# Refining a minibinder against acyl carrier protein

The target is acyl carrier protein from Boreoeutheria, possibly a single domain of it.

Target sequence: MLVLEQPAQSRALLDGRIKDRVLYVLKLFDKTDPEKLSVNSHFMKDLGLDSLDQVEMTMAMEDEFVFEIPDTDAEKLMCPQEIVDYMAEKKDVYE

Starting binder sequence: PSDRELLRMLIRYYGERHVAKFGRFIARHGISDAAVFRRAKERFPSVSDDEARRMVALIKAAGQ

The two are predicted to dock like this:
Amino acid sequence: MLVLEQPAQSRALLDGRIKDRVLYVLKLFDKTDPEKLSVNSHFMKDLGLDSLDQVEMTMAMEDEFVFEIPDTDAEKLMCPQEIVDYMAEKKDVYE
Amino acid sequence: PSDRELLRMLIRYYGERHVAKFGRFIARHGISDAAVFRRAKERFPSVSDDEARRMVALIKAAGQ
């Protein structure tokens, strides 16, 4: 059985797949304007989300990745790229 | 609907661990009852004002 794999680029592929999933969840979030969404868009300053939106968005990420994000970590994630980096670090721990 | 039934609605929508997480976040960041009430009405538009206020109390209790 052959699957398309890029073994020399495993971490980069994982980060790319995580980025796609993070952006997918954010595009489904009802308060996110998809035309303003980029990996570096600040949730509150650029996307206009409030604190409760941030909590609900973090919950959606936990559901997508089946992974708990401690409240103290979640409050530090201010743009999609920071979520991507966080998930990449934590997924490496689980293998 | 009883408080138990309202809590069941919250758990069905958010998940049990997420209701508790919501409550802890509210307490940690000092989120006003009015803001939580507005979100409850937004997510559950058919509940009455009294039911939404009871949902706010249930969420806060779950975070303790």
């Amino acid at each position: 059985m052959l699957v398309l794999e890029q073994p020399a680029q495993s971490r980069a592929l994982l980060d790319g797949r995580i980025k796609d999933r993070v952006l997918y969840v954010l595009k489904l979030f009802d308060k996110t304007d998809p035309e303003k969404l980029s990996v570096n868009s600040h949730f509150m300053k650029d996307l206009g989300l409030d604190s409760l939106d941030q909590v609900e968005m973090t919950m959606a990420m936990e559901d997508e990745f089946v992974f708990e994000i401690p409240d103290t970590d979640a409050e530090k994630l201010m743009c999609p790229q920071e979520i991507v980096d966080y998930m990449a670090e934590k997924k490496d721990v689980y293998e | 609907p009883s408080d138990r039934e309202l809590l069941r609605m919250l758990i069905r929508y958010y998940g049990e661990r997420h209701v508790a997480k919501f409550g802890r976040f509210i307490a940690r960041h000092g989120i006003s009852d009015a803001a939580v009430f507005r979100r409850a009405k937004e997510r559950f538009p058919s509940v009455s004002d009294d039911e939404a206020r009871r949902m706010v109390a249930l969420i806060k209790a779950a975070g303790q």

All structures and effects on binding described here are a computational model's estimates, presumably reasonable but not measured.

## The acidic face of the target

Step 1 mutates binder Arg39 to Gly, and predicted affinity is far lower than for the starting design, which remains the incumbent, or best design so far. From helix 3, the arginine forms salt bridges with target Asp50, Asp53 and Glu56 and rests against Leu52. Glycine offers neither charge nor bulk and can destabilize a helix, which may explain why the variant cannot be placed reliably on the target.

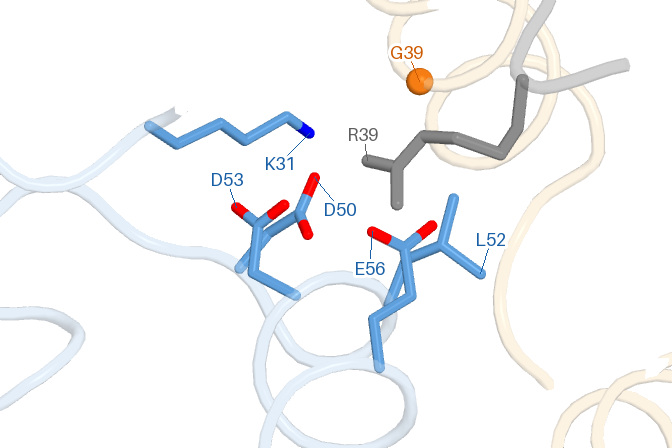
Binder Arg39 to Gly, with the old side chain in gray, the new residue in orange, and target Lys31, Asp50, Leu52, Asp53 and Glu56 in blue. Dashes in these pictures mark polar contacts in a single prediction; the text counts only contacts that most of the models share.

In step 2, binder Arg17 to Lys leaves predicted binding essentially unchanged, and the incumbent stays. This helix 2 position trades salt bridges with target Glu62 and Asp63 for a pairing with Glu68, while binder Lys21 gains contact with target Met59. Neighboring carboxylates apparently offer comparable partners.

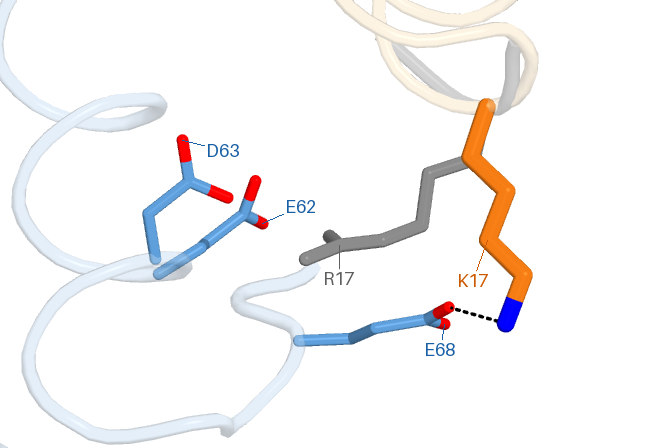
Binder Arg17 to Lys, with target Glu62, Asp63 and Glu68.

Step 3 combines binder Arg24 to Leu, Arg28 to Gln and Val36 to Ile, for a large predicted loss. The arginines pair with target Asp71 and Glu75 respectively, whereas the valine only grazes target Leu52. No dependable complex emerges for the variant. Removing positive charge is a plausible cause, but the mutations are not tested separately.

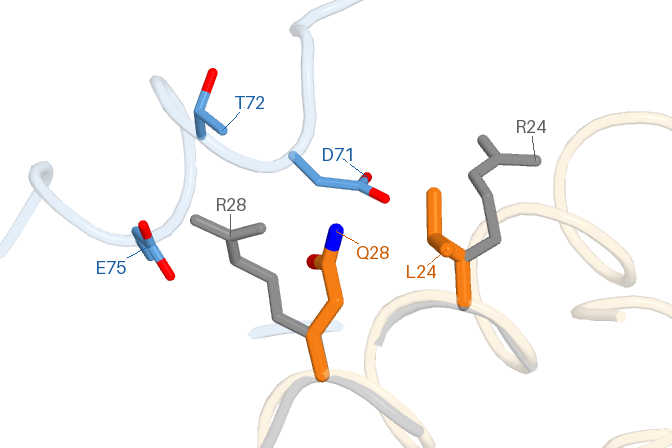
Binder Arg28 to Gln and Arg24 to Leu, overlaid on the incumbent's pose beside target Asp71, Thr72 and Glu75.

With binder Arg43 to Asp in step 4, predicted binding is sharply reduced. The arginine bridges target Asp30 and Glu56 from helix 3, and the variant has no clear binding mode. A short, negative side chain probably turns that attraction into repulsion.

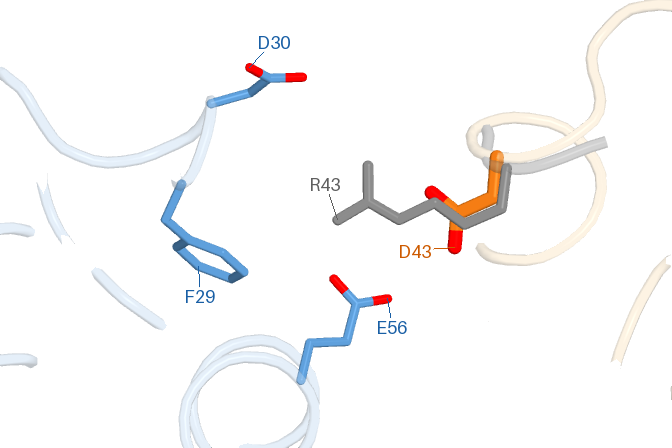
Binder Arg43 to Asp, near target Phe29, Asp30 and Glu56.

## In and behind the central contacts

Step 5 changes binder Ala40 to Val. Predicted affinity is higher, and the variant becomes the incumbent. Neither residue touches the target consistently, so contacts do not explain the gain. Valine might improve packing within the binder next to Arg39.

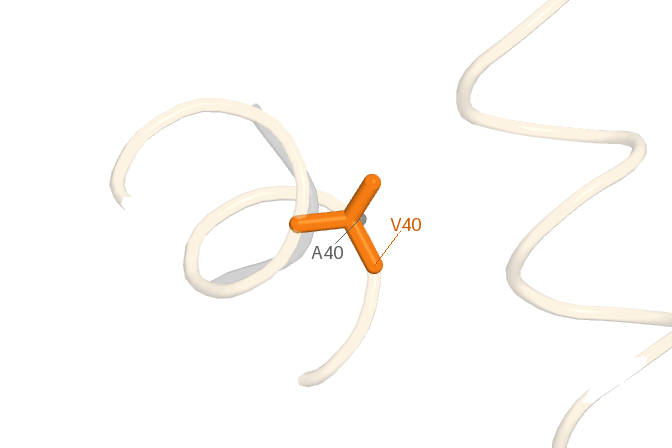
Binder Ala40 to Val, with no target residue close enough to be drawn.

Binder His18 to Tyr, in step 6, underperforms heavily in silico. On helix 2, the histidine lies against target Met59 and hydrogen-bonds to Glu62. The larger tyrosine ring may be unable to reproduce that geometry, although the variant's placement is too uncertain to show this.

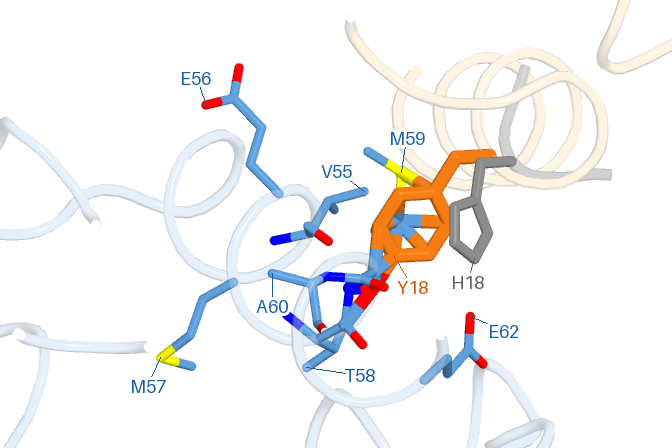
Binder His18 to Tyr, beside the target stretch that includes Val55, Met59 and Glu62.

Step 7 introduces binder Phe22 to Leu, His29 to Gln and Arg38 to Ala. Predicted binding is improved, and all three join Val40 in the incumbent. Leu22 keeps the phenylalanine's hydrophobic contact with target Met59 but not with Leu52. Binder Gln29 only brushes target Glu75, where the histidine both packs and hydrogen-bonds, and position 38 has no lasting partner before or after. These sparser contacts do not account for the gain, and no single mutation can take the credit.

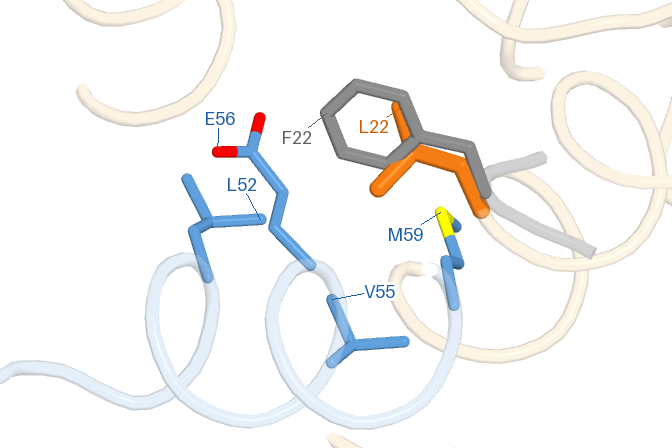
Binder Phe22 to Leu, with target Leu52, Val55, Glu56 and Met59.

In step 8, binder Tyr14 to Gln, Phe25 to Val and Glu42 to Gly together bring a large predicted loss. In the incumbent, the tyrosine hydrogen-bonds to target Glu56, the phenylalanine covers Ser51, Val55 and Glu75, and the glutamate pairs with Lys31. Disturbing contacts on all three helices at once may be why no trustworthy complex is found.

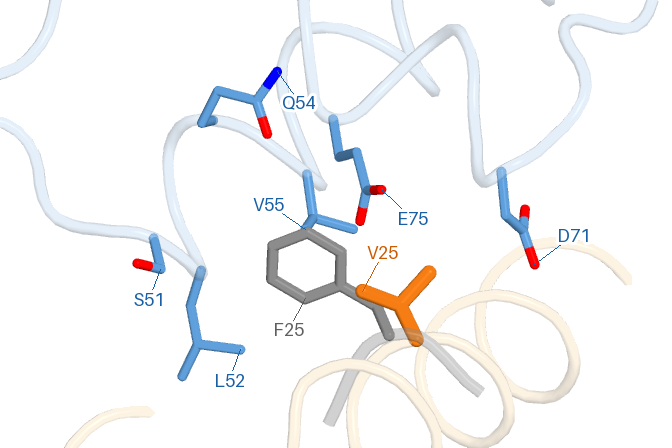
Binder Phe25 to Val, with target Ser51, Val55 and Glu75 among the residues drawn.

## Along helix 2 and across to helix 3

Step 9 takes binder Arg17 to Tyr, and predicted affinity is about level, so the arginine stays. Its salt bridges, now with target Glu62 and Glu68, disappear, but the ring still leans on Glu68. Together with step 2, this suggests a tolerant position where positive charge is dispensable.

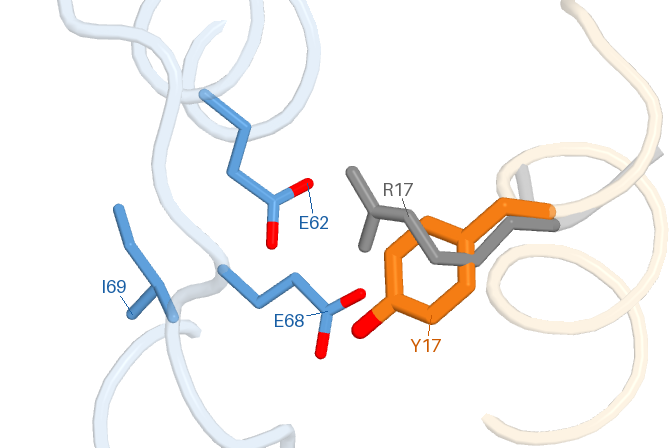
Binder Arg17 to Tyr, with target Glu62, Glu68 and Ile69.

Binder Phe25 to Tyr, in step 10, lowers predicted affinity. The ring still meets target Ser51 and Val55, but both it and binder Arg28 stop packing against target Glu75. The added hydroxyl makes no hydrogen bond to the target, so it may shift the ring without offering anything in return.

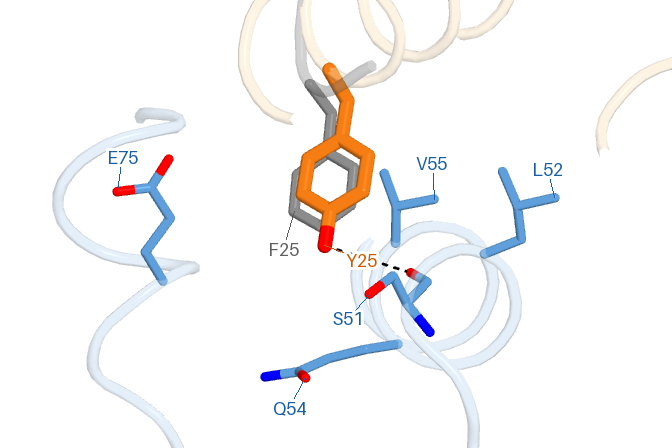
Binder Phe25 to Tyr, with target Ser51, Leu52, Gln54, Val55 and Glu75.

Step 11 mutates binder Glu42 to Val, and predicted binding is reduced. Valine removes a like-charge approach to target Asp30 but also gives up the salt bridge and packing with Lys31. Elsewhere, binder Phe25 reaches target Leu52 and binder Gln29 hydrogen-bonds to target Glu75, which loses its packing with binder Arg28. The lysine pairing seems worth more than the nearby repulsion costs.

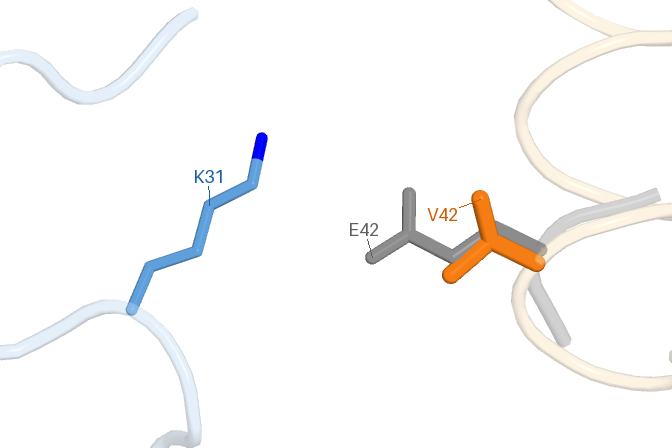
Binder Glu42 to Val, with target Lys31.

In step 12, binder Gln29 to Met underperforms in silico. Both side chains merely skim target Glu75, so the direct contact explains little. The cost may be indirect, since binder Phe25 and Arg28 both lose their packing against that glutamate.

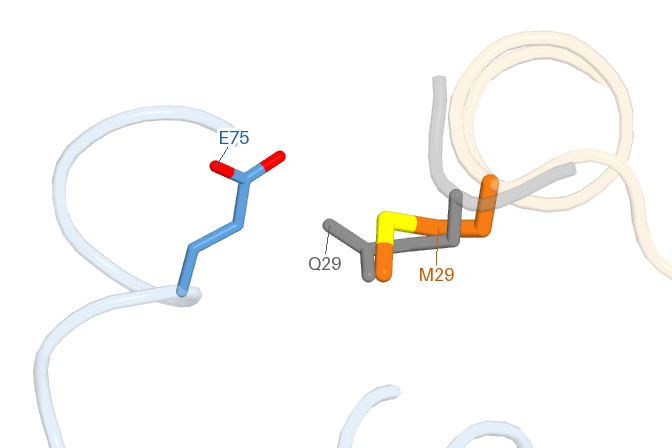
Binder Gln29 to Met, with target Glu75.

## Around target Met59 and Glu62

Step 13 changes binder His18 to Arg, and predicted affinity is much lower. The arginine keeps contact with target Met59, hydrogen-bonds to its backbone and forms salt bridges with Glu62 and Asp63. However, target Glu62 loses its salt bridge with binder Arg17 and its packing with binder Lys21. A third long, positive side chain may crowd its neighbors. As with tyrosine in step 6, a residue larger than histidine appears to fit poorly.

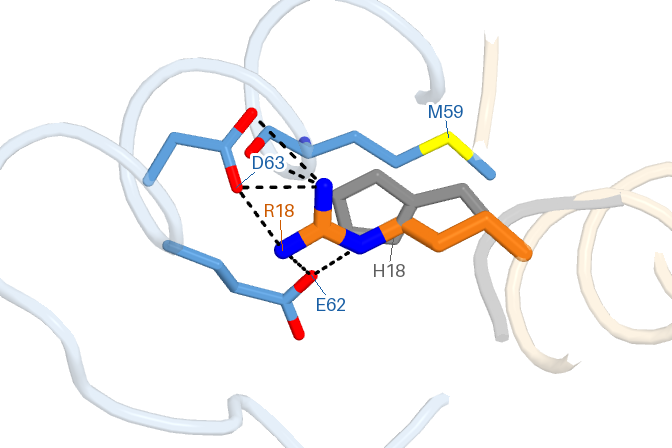
Binder His18 to Arg, with target Met59, Glu62 and Asp63.

Binder Lys21 to Gly, in step 14, produces a large predicted loss. The lysine lies along target Met59 and Glu62, bridges Glu62 and Asp71, and hydrogen-bonds to the backbone of Ile69. Glycine retains only a faint touch on Met59 and may also loosen helix 2. Binder Arg17 and Arg28 lose contacts too, and new ones from His18 and Phe25 evidently do not compensate.

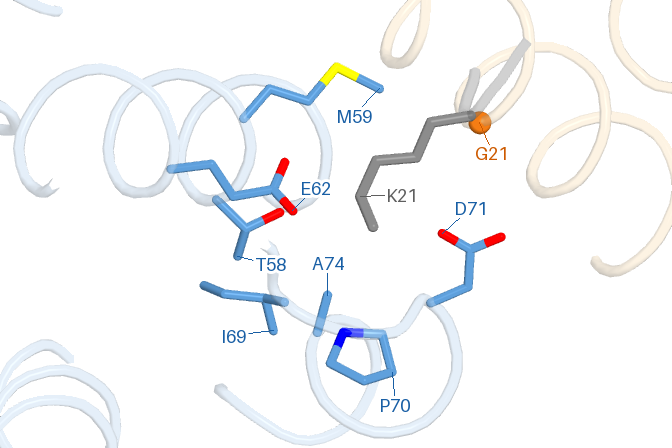
Binder Lys21 to Gly, with target residues including Met59, Glu62, Ile69 and Asp71.

## From target Glu75 across to Asp30

Step 15 combines binder Arg28 to Tyr, Arg39 to Glu and Glu42 to His. Predicted binding is greatly reduced, and the binder's position becomes uncertain. All three original residues make salt bridges: the first with target Glu75, the second with Asp50, Asp53 and Glu56, and the third with Lys31. Charge reversal facing that acidic cluster is a likely contributor, though it is not isolated here.

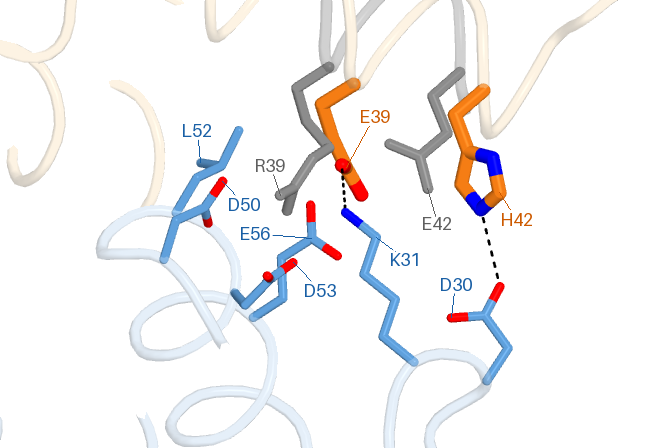
Binder Arg39 to Glu and Glu42 to His, with target Asp30, Lys31, Asp50, Leu52, Asp53 and Glu56.

With binder Lys21 to Arg, Phe25 to Trp and Glu42 to Arg in step 16, predicted affinity is lower. Arg21 preserves the lysine's polar contacts, and Trp25 spreads over more of the target and hydrogen-bonds to its Ser51. Binder Arg42, however, puts a positive charge beside target Lys31 in place of a salt bridge. Binder Arg17 and His18 also lose polar links to target Glu62, as binder Arg24 does to target Asp71. These costs may outweigh the added contacts.

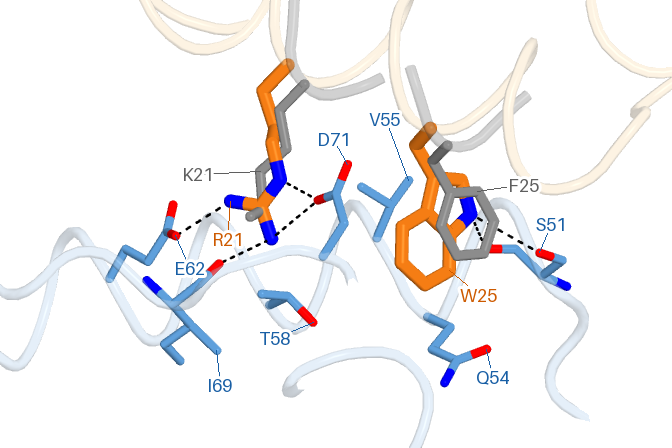
Binder Lys21 to Arg and Phe25 to Trp, with target residues including Ser51, Val55, Glu62 and Asp71.

Step 17 makes binder Phe25 to Trp alone, which outperforms the incumbent in silico and replaces it. The indole keeps contact with target Val55 and Glu75, extends to Gln54, Asp71 and Ala74, and hydrogen-bonds to the side chain and backbone of Ser51. Binder Gln29 gains a hydrogen bond to target Glu75, while binder Arg24 loses its salt bridge and Arg28 some packing. A broad ring with a well-placed donor probably supplies what tyrosine could not. The loss in step 16 therefore seems to involve one or both of the accompanying mutations.

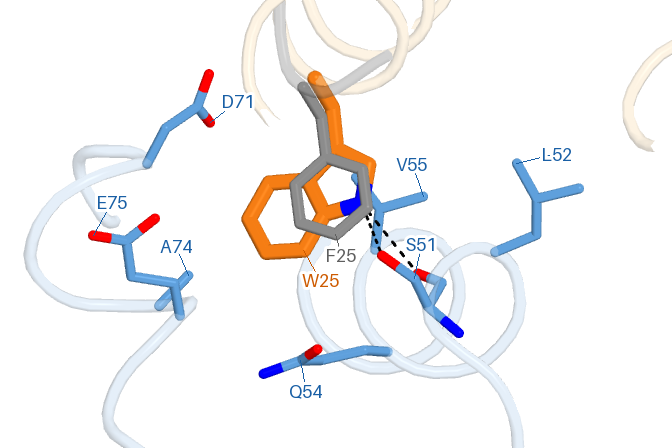
Binder Phe25 to Trp, with target Ser51, Leu52, Gln54, Val55, Asp71, Ala74 and Glu75.

In step 18, binder His18 to Val, Arg28 to Ser and Ile31 to Met cause a steep predicted loss, with no convincing docked structure. Valine cannot make the histidine's hydrogen bond to target Glu62, and serine cannot replace the arginine's salt bridge to Glu75. Methionine may also alter the loop isoleucine's fit against target Leu52. Their separate shares are unknown.

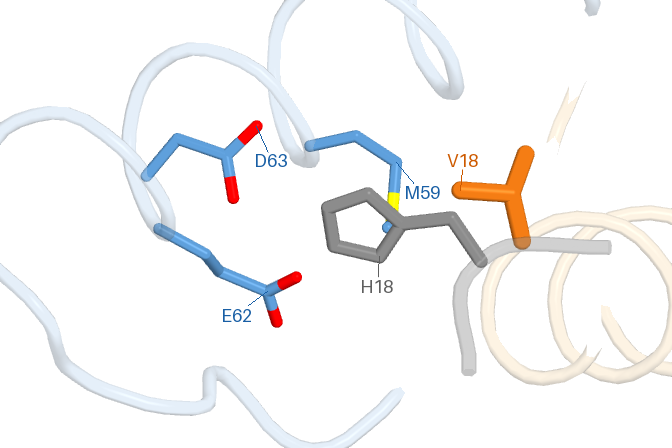
Binder His18 to Val, with target Met59, Glu62 and Asp63.

Step 19 mutates binder Arg43 to Tyr, and predicted binding is reduced. Salt bridges with target Asp30 and Glu56 give way to a hydrogen bond and packing with Glu56. Binder Tyr14 loses its hold on target Glu56 and Met59, although binder Ile31 gains contact with target Ser51. The loss is milder than with aspartate in step 4, consistent with a site that prefers positive charge to neutral, and neutral to negative.

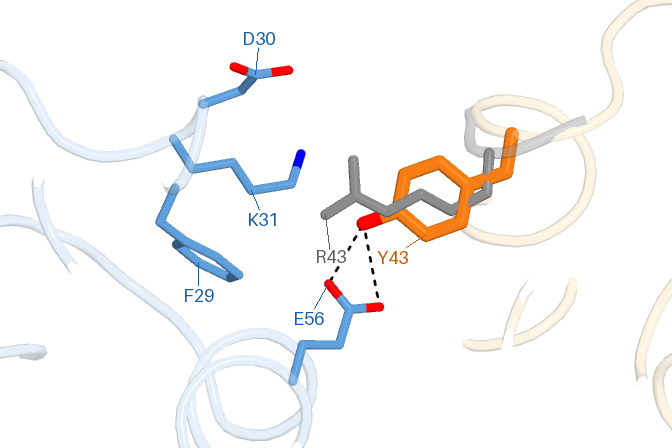
Binder Arg43 to Tyr, with target Phe29, Asp30, Lys31 and Glu56.

## The whole interface

The best design is the incumbent from step 17, carrying Phe22 to Leu, Phe25 to Trp, His29 to Gln, Arg38 to Ala and Ala40 to Val. Its predicted affinity is far higher than that of the starting design, and its interface is modelled with confidence.

Final binder sequence: PSDRELLRMLIRYYGERHVAKLGRWIARQGISDAAVFARVKERFPSVSDDEARRMVALIKAAGQ

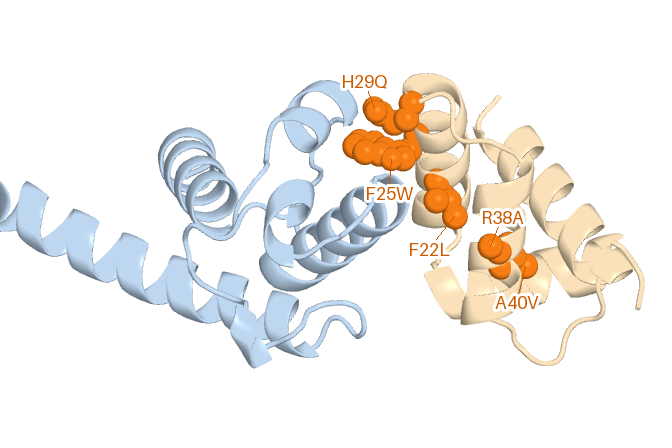
The final complex, with the target in pale blue, the binder in pale orange, and side chains that differ from the start as orange spheres.

The predictions favor a binder that sets positive charges against the target's carboxylates while covering its Leu52, Val55 and Met59. Binder Lys21, Arg39 and Arg43 appear to be the main charged anchors, with Arg28 also pairing with target Glu75. Binder position 18 does best with a compact, hydrogen-bonding histidine, position 25 with tryptophan, and position 42 with a glutamate facing target Lys31. Binder Tyr14, Leu22 and Ile31 supply further packing. Glutamine is preferred to methionine at position 29, Val40 helps without steady target contact, and position 17 tolerates lysine or tyrosine.

The predictions disfavor glycine at the anchors, negative charge facing the acidic patches, larger residues at position 18 and tyrosine at position 25. They also caution against adding a contact at the expense of those that neighboring residues already make.